Interviewer: The target is glutaredoxin from Thioalkalivibrio sp.: MRFQVYLTQFCPYCQLARELLDRLGYEYQAIHVELEPHERRVMEERSGRTSVPQIFLDDTHIGGYDDLAALHRSGGLSRLVDAARGPEA

The starting nanobody, numbered sequentially along its chain, is: QVQLVESGGGLVQAGGSLRLSCTASGYSISESGTAWYRQAPGKERELVAAIFTGGGTQYADSVKGRFTISRDNTKNTVSLQMDSLKPEDTAVYYCNAFLLDVERGEVDDFWGQGTQVTVSS

Predicted complex (target, then binder):
């Protein structure tokens, strides 16, 4: 299971998303779309969006920062993480 | 619809100067941050300079003291004054705008098509 955050360096909402994931103890891959134009095209294809941040857990599109924060507040993020980890013994 | 148009590129001898301009349409540059990136053949794109809505600036170490970013709100233009140019400054220079969408908690960013800067010895 892996979080991926498509972001740019001058993006306050990208920073908030990273801080939330850090606070919750979730590791993530940061993908800098301002430095790697092919990754911007990948982000747009995967998300259907042209804005940052775009956050994924494996192949599941969570959305941007507001989506991540709302999912966290509802308890839905922990459930999504549990489902992505699969059954535990 | 947002457009960014770069101009001012060209060929210059080492030690010379160029002034790049990035003219925006479809929004006010006072509402966005603006950055210049560059990409040389066979290299990754890199930040050169940025100017933020509050007027703060940031420069790559390789250009500090030689390049100056500024903006002119009346012309809706961000400029990059490039002095003491070196052959290693040869690249395509791209203008980038990053606009906050506070209602969505997102940043939209836009790119110009690039302008070539070539510095000969």
């Amino acid at each position: 299971m892996r979080f991926q955050v498509y972001l740019t360096q001058f993006c306050p909402y990208c920073q908030l998303a990273r801080e939330l994931l850090d606070r919750l103890g979730y590791e993530y891959q940061a993908i800098h779309v301002e430095l790697e134009p092919h990754e911007r095209r990948v982000m747009e294809e995967r998300s259907g969006r042209t804005s940052v941040p775009q956050i994924f857990l494996d192949d599941t599109h969570i959305g941007g920062y507001d989506d991540l924060a709302a999912l966290h507040r509802s308890g839905g993020l922990s459930r999504l993480v549990d489902a992505a980890r699969g059954p535990e013994a | 619809q947002v457009q960014l148009v770069e101009s001012g590129g060209g060929l210059v001898q080492a030690g010379g100067s160029l002034r790049l301009s990035c003219t925006a349409s479809g929004y006010s540059i006072s509402e966005s941050g603006t950055a210049w990136y560059r990409q040389a053949p066979g290299k990754e794109r890199e930040l050169v300079a940025a100017i933020f809505t509050g007027g703060g600036t940031q420069y790559a170490d390789s250009v500090k003291g030689r390049f100056t970013i500024s903006r002119d709100n009346t012309k809706n233009t961000v400029s990059l004054q490039m002095d003491s140019l070196k052959p290693e400054d040869t690249a395509v220079y791209y203008c980038n705008a990053f606009l906050l969408d506070v209602e969505r908690g997102e940043v939209d960013d836009f790119w110009g098509q690039g302008t070539q800067v070539t510095v000969s010895s």

Designer: Every structure and outcome here is a computed prediction, with no experiment to confirm it.

Interviewer: The first nanobody mutant combines Q58K in CDR2 with F98E and D109M in CDR3. What happens?

Designer: Predicted affinity rises sharply, and this mutant becomes the reference on which further mutations are made. Asp109 forms a salt bridge with the target's Arg40, whereas Met109 lies against Thr8, Val33, Arg40 and Val52, a partly nonpolar patch that plausibly suits it. Position 98 trades contact with the target's Phe10 for a hydrogen bond to Thr8, while Lys58 rests on Phe10 as the glutamine does. No single mutation can take the credit.

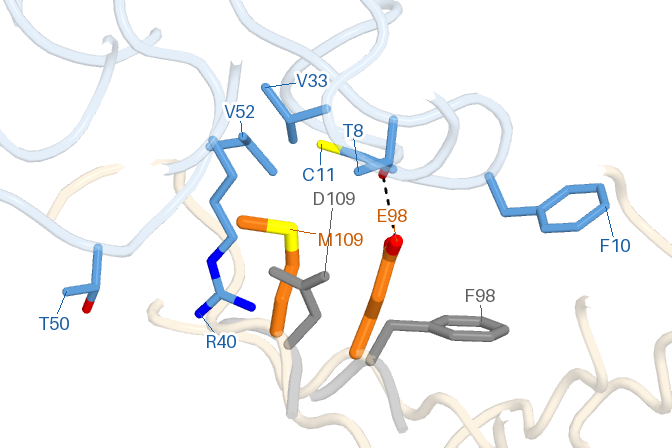
D109M and F98E near target Thr8, Phe10, Val33, Arg40 and Val52, with old side chains gray, new ones orange and target residues blue. Here and below, any dashes link polar atoms that lie close in one sampled model; the discussion ignores those that don't recur across predictions.

Interviewer: What about L100D, R104Q and G105T, all in CDR3?

Designer: Predicted binding is much weaker. Leu100 covers the target's Pro12 and Tyr13; aspartate hydrogen-bonds to Tyr13 but leaves Pro12. Thr105 contacts the target's Tyr13 and Asp66 but loses glycine's backbone hydrogen bond with Tyr65. These losses may outweigh any relief from removing Arg104's positive charge near the target's Arg49.

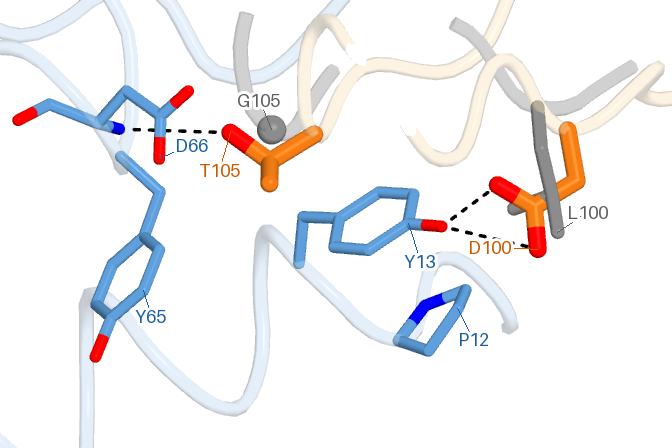
G105T and L100D with target Pro12, Tyr13, Tyr65 and Asp66.

Interviewer: And G33I in CDR1, together with L100P and M109D?

Designer: That mutant comes out behind in the prediction. Ile33 reaches the target's Phe10, but Pro100 leaves Pro12 and only grazes Tyr13. Asp109 restores the salt bridge to the target's Arg40 while giving up methionine's broader contact. Lost nonpolar packing is a likely cause.

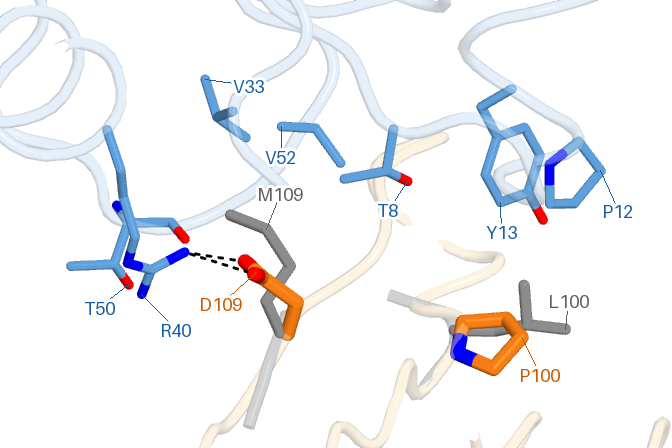
M109D and L100P with target Thr8, Pro12, Tyr13, Val33, Arg40 and Val52.

Interviewer: How does V102I fare?

Designer: Predicted binding is essentially unchanged, so the reference stays. Either side chain at this CDR3 position only skims the target's Tyr13 and Asp66.

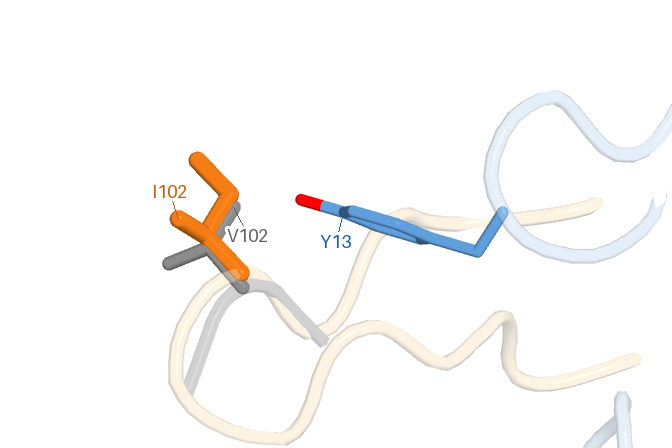
V102I with target Tyr13.

Interviewer: What do G105T, E106Y and V107H do together?

Designer: They are predicted to weaken binding greatly. In the reference, Gly105 and Val107 hydrogen-bond to the backbone of the target's Tyr65 and Val52, respectively, while Glu106 pairs with Arg49 and hydrogen-bonds to Ser51 and Gln54. Larger side chains may disrupt this close fit, but the mutant cannot be placed reliably, so its contacts are unknown.

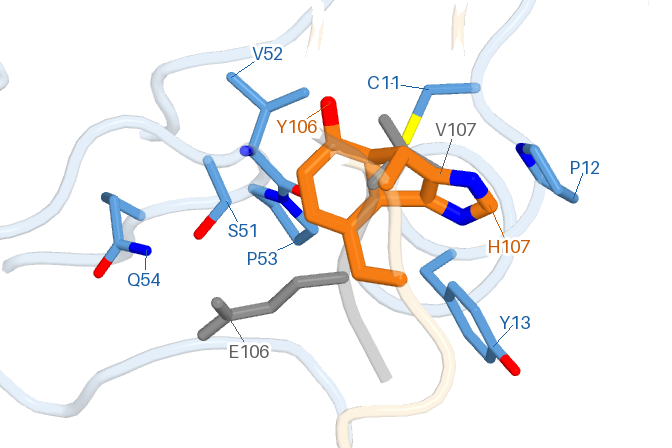
E106Y and V107H laid onto the reference's pose, with target Cys11, Tyr13, Ser51, Val52 and Gln54.

Interviewer: And L100F alone?

Designer: Predicted affinity falls. Phenylalanine meets the target's Pro12 and Tyr13 just as leucine does, so the contacts don't explain it. The larger, flat ring may fit less well.

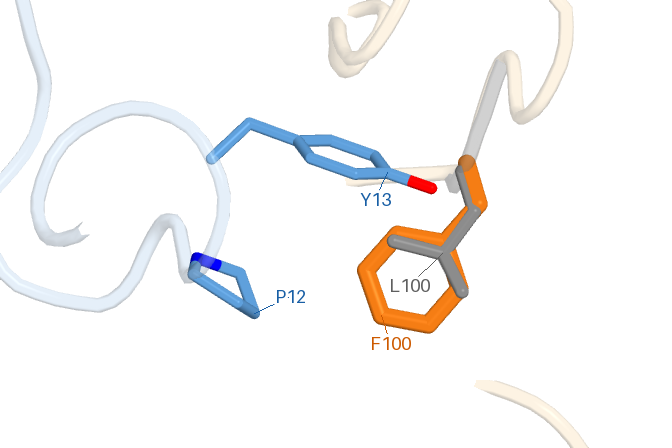
L100F with target Pro12 and Tyr13.

Interviewer: What does G105R do?

Designer: It is predicted to strengthen binding, and it joins the reference. Glycine's backbone hydrogen bonds give way to a long side chain that lies along the target's Tyr13 and Tyr65 and forms a salt bridge with Asp66. That pairing of surface contact and opposite charges seems to outweigh the loss of several contacts made by neighboring Glu106.

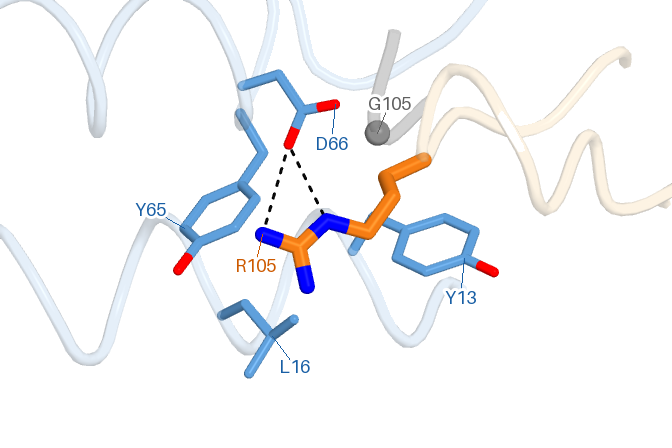
G105R with target Tyr13, Leu16, Tyr65 and Asp66.

Interviewer: How about F52L in CDR2, with V107A and D108Y in CDR3?

Designer: The prediction puts it level with the reference, so none is kept. Leu52 still touches the target's Phe10. Ala107 loses side-chain contact with the target's Tyr13 and Val52 but retains the backbone hydrogen bond, and Tyr108 settles against Ser51.

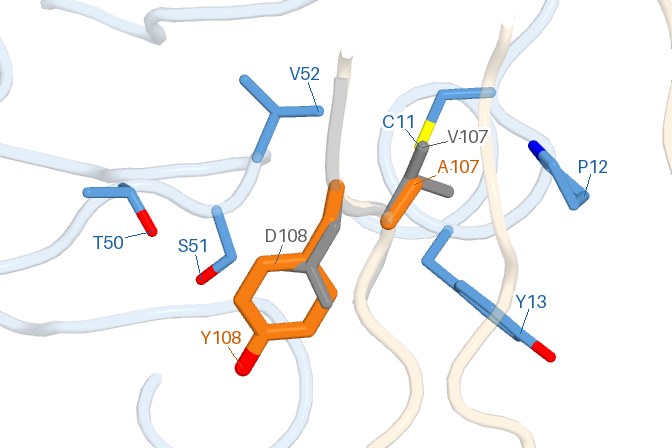
V107A and D108Y with target Cys11, Tyr13, Ser51 and Val52.

Interviewer: And V107A by itself?

Designer: It is predicted to be harmless, though no gain. Valine's packing against the target's Cys11, Tyr13 and Val52 disappears, while the backbone bond with Val52 survives. That bond may matter more, or the binder's Asp108 may compensate by engaging the target's Thr50 and Ser51.

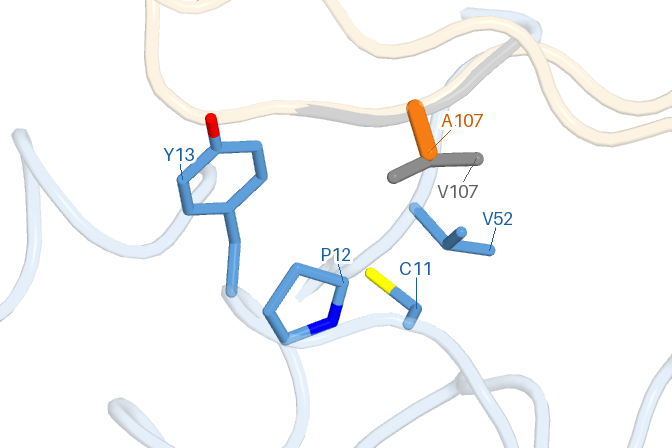
V107A with target Cys11, Pro12, Tyr13 and Val52.

Interviewer: What happens with A50G in CDR2?

Designer: Predicted binding is weaker. Alanine's methyl group touches the target's Phe10, and glycine has nothing to replace it. The binder's framework Tyr37 also loses its hydrogen bond to the target's Gln9, so this small side chain may help seat the surrounding surface.

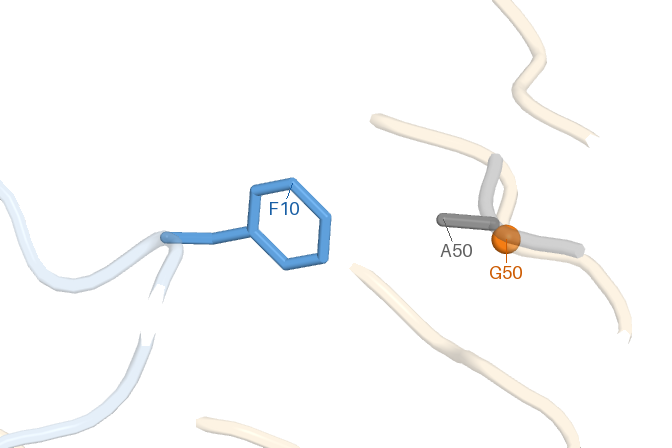
A50G with target Phe10.

Interviewer: What about V107R?

Designer: Predicted affinity falls steeply. No dependable binding arrangement emerges, so the reason is an inference: the space beside the target's Cys11, Tyr13 and Val52 accepts valine or alanine but probably cannot house a long, charged side chain.

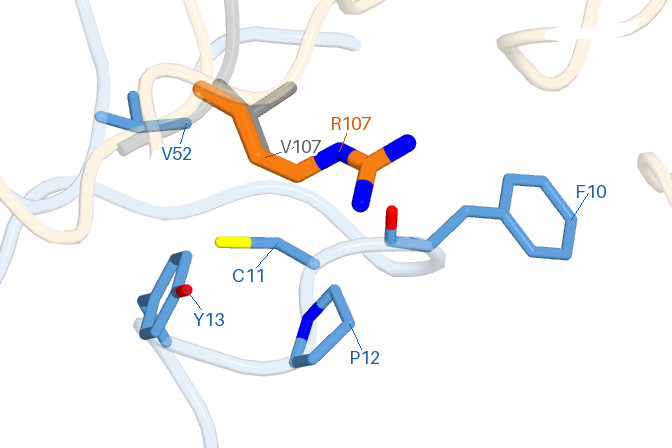
V107R with target Phe10, Cys11, Pro12, Tyr13 and Val52.

Interviewer: And D101E in CDR3?

Designer: Predicted affinity holds steady. Both acidic side chains merely brush the target's Tyr13, and the extra length adds no contact.

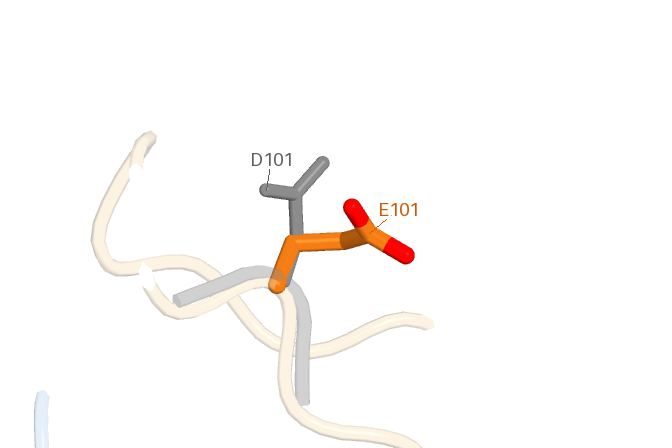
D101E, with no target residue close enough to be drawn.

Interviewer: How does E31D in CDR1 do alongside F52L and V107A?

Designer: The combination is predicted to be neutral. Position 31 has no lasting target contact either way, Leu52 maintains contact with the target's Phe10, and Ala107 keeps its backbone bond with Val52. The reference stands.

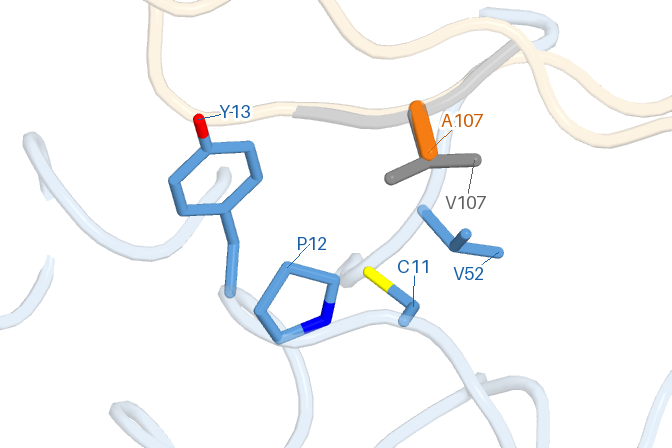
V107A with target Cys11, Pro12, Tyr13 and Val52.

Interviewer: What does D108Q change?

Designer: Predicted binding stays about the same. Aspartate hardly reaches the target's Thr50 and Ser51, whereas glutamine lies against both and hydrogen-bonds to Thr50. A new polar contact may only repay the bonds to water it replaces.

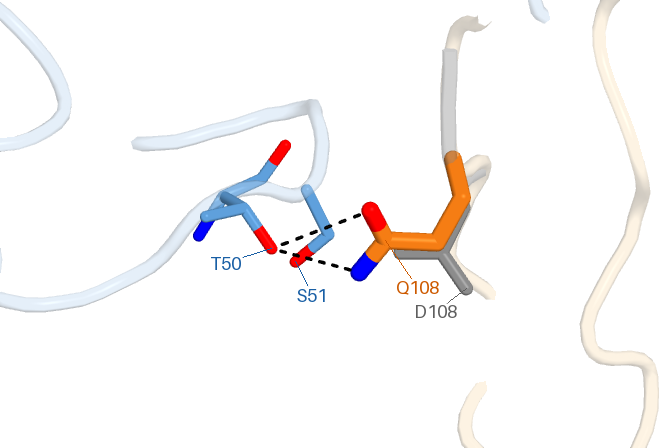
D108Q with target Thr50 and Ser51.

Interviewer: And R105P?

Designer: It is predicted to be harmful. Proline still touches the target's Tyr13, Tyr65 and Asp66, but the salt bridge is gone, and the binder's Glu106 now sits near the similarly charged Asp66. This suggests arginine's charge matters, although proline's rigid backbone could also contribute.

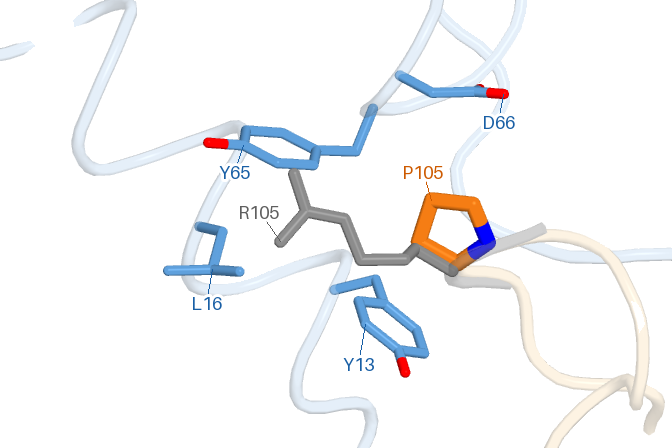
R105P with target Tyr13, Leu16, Tyr65 and Asp66.

Interviewer: What about T53I in CDR2, with E103R and R105G in CDR3?

Designer: This mutant comes out behind in the prediction. Position 53 stays off the interface, and Arg103, like glutamate, scarcely meets the target's Asp66. Gly105 recovers its backbone bonds but forfeits the salt bridge. That reversal is the likeliest cause, since G105R alone is predicted to help.

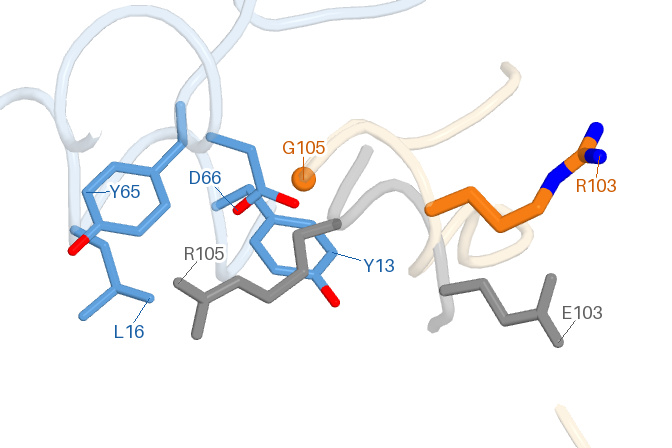
R105G and E103R with target Tyr13, Tyr65 and Asp66.

Interviewer: How do D101M, V102L and M109Q fare?

Designer: Together they are predicted to weaken binding. Positions 101 and 102 have little or no contact before or after. Gln109 keeps the target's Thr8 and Arg40 but loses Val33, Val52 and a backbone hydrogen bond to Arg40. A polar amide probably suits those valines less than methionine does, though this mutation is not isolated.

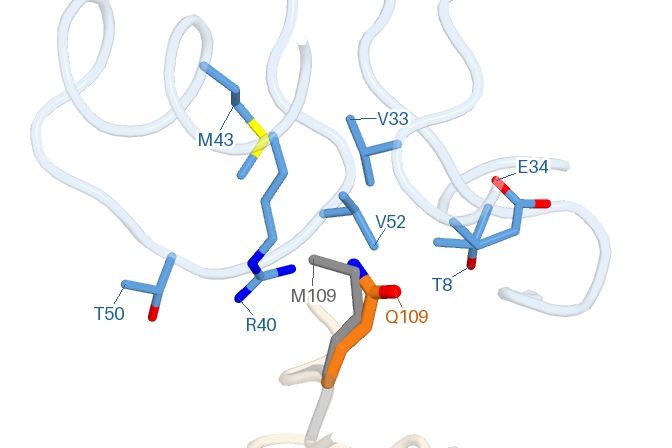
M109Q with target Thr8, Val33, Arg40 and Val52.

Interviewer: And E98A?

Designer: Predicted binding is far weaker. Alanine cannot make glutamate's side-chain hydrogen bond to the target's Thr8, and the mutant's placement becomes uncertain. Glu98 may anchor the interface or support the shape of CDR3, though this comparison doesn't show that it beats the original phenylalanine.

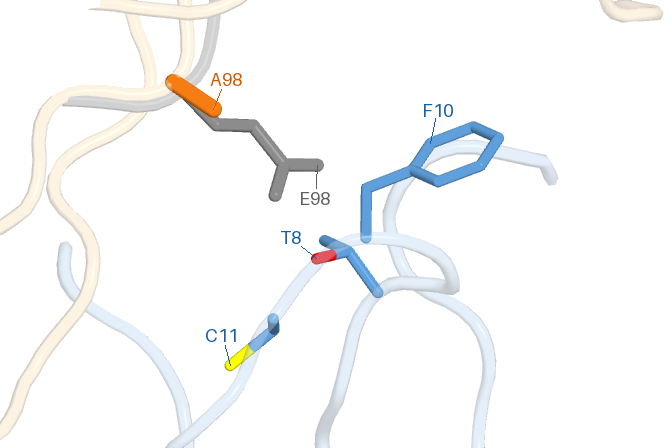
E98A with target Thr8, Phe10 and Cys11.

Interviewer: Which design is best overall?

Designer: The one carrying Q58K, F98E, G105R and D109M, with a confidently modelled interface and much stronger predicted binding than the start: QVQLVESGGGLVQAGGSLRLSCTASGYSISESGTAWYRQAPGKERELVAAIFTGGGTKYADSVKGRFTISRDNTKNTVSLQMDSLKPEDTAVYYCNAELLDVERREVDMFWGQGTQVTVSS

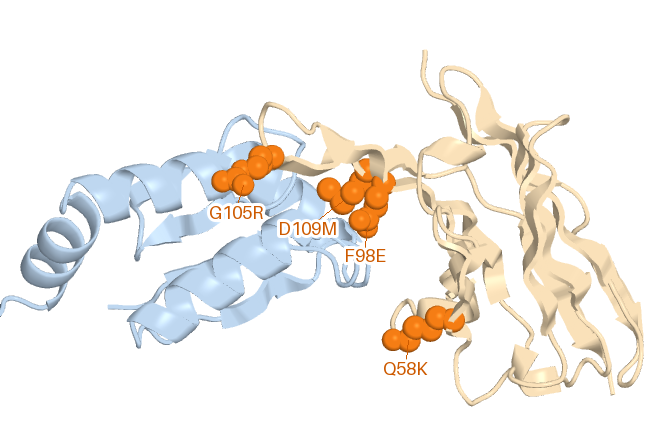
The whole final complex, target pale blue and binder pale orange, with the side chains from Q58K, F98E, G105R and D109M as orange spheres.

Interviewer: So what does this target want from a binder?

Designer: In CDR3, the predictions favor arginine at 105, reaching past the target's Tyr13 and Tyr65 to Asp66, and leucine at 100 against Pro12 and Tyr13. They favor glutamate over alanine at 98, beside the target's Thr8. Flexible, nonpolar methionine at 109 appears to suit the target's Val33 and Val52, although that evidence comes from combined mutations. Position 107 does best with a small side chain that preserves the backbone bond with Val52.

Elsewhere, the binder's Leu47, Ala50, Phe52 and Lys58 surround the target's Phe10, while framework Tyr37, Arg45 and Trp111 meet the patch around the target's Glu34 and Leu35. The predictions argue against glycine at 50, arginine at 107, and phenylalanine at 100, with aspartate and proline there also suspect. The changes tried singly at 101, 102 and 108 are tolerated but bring no predicted gain.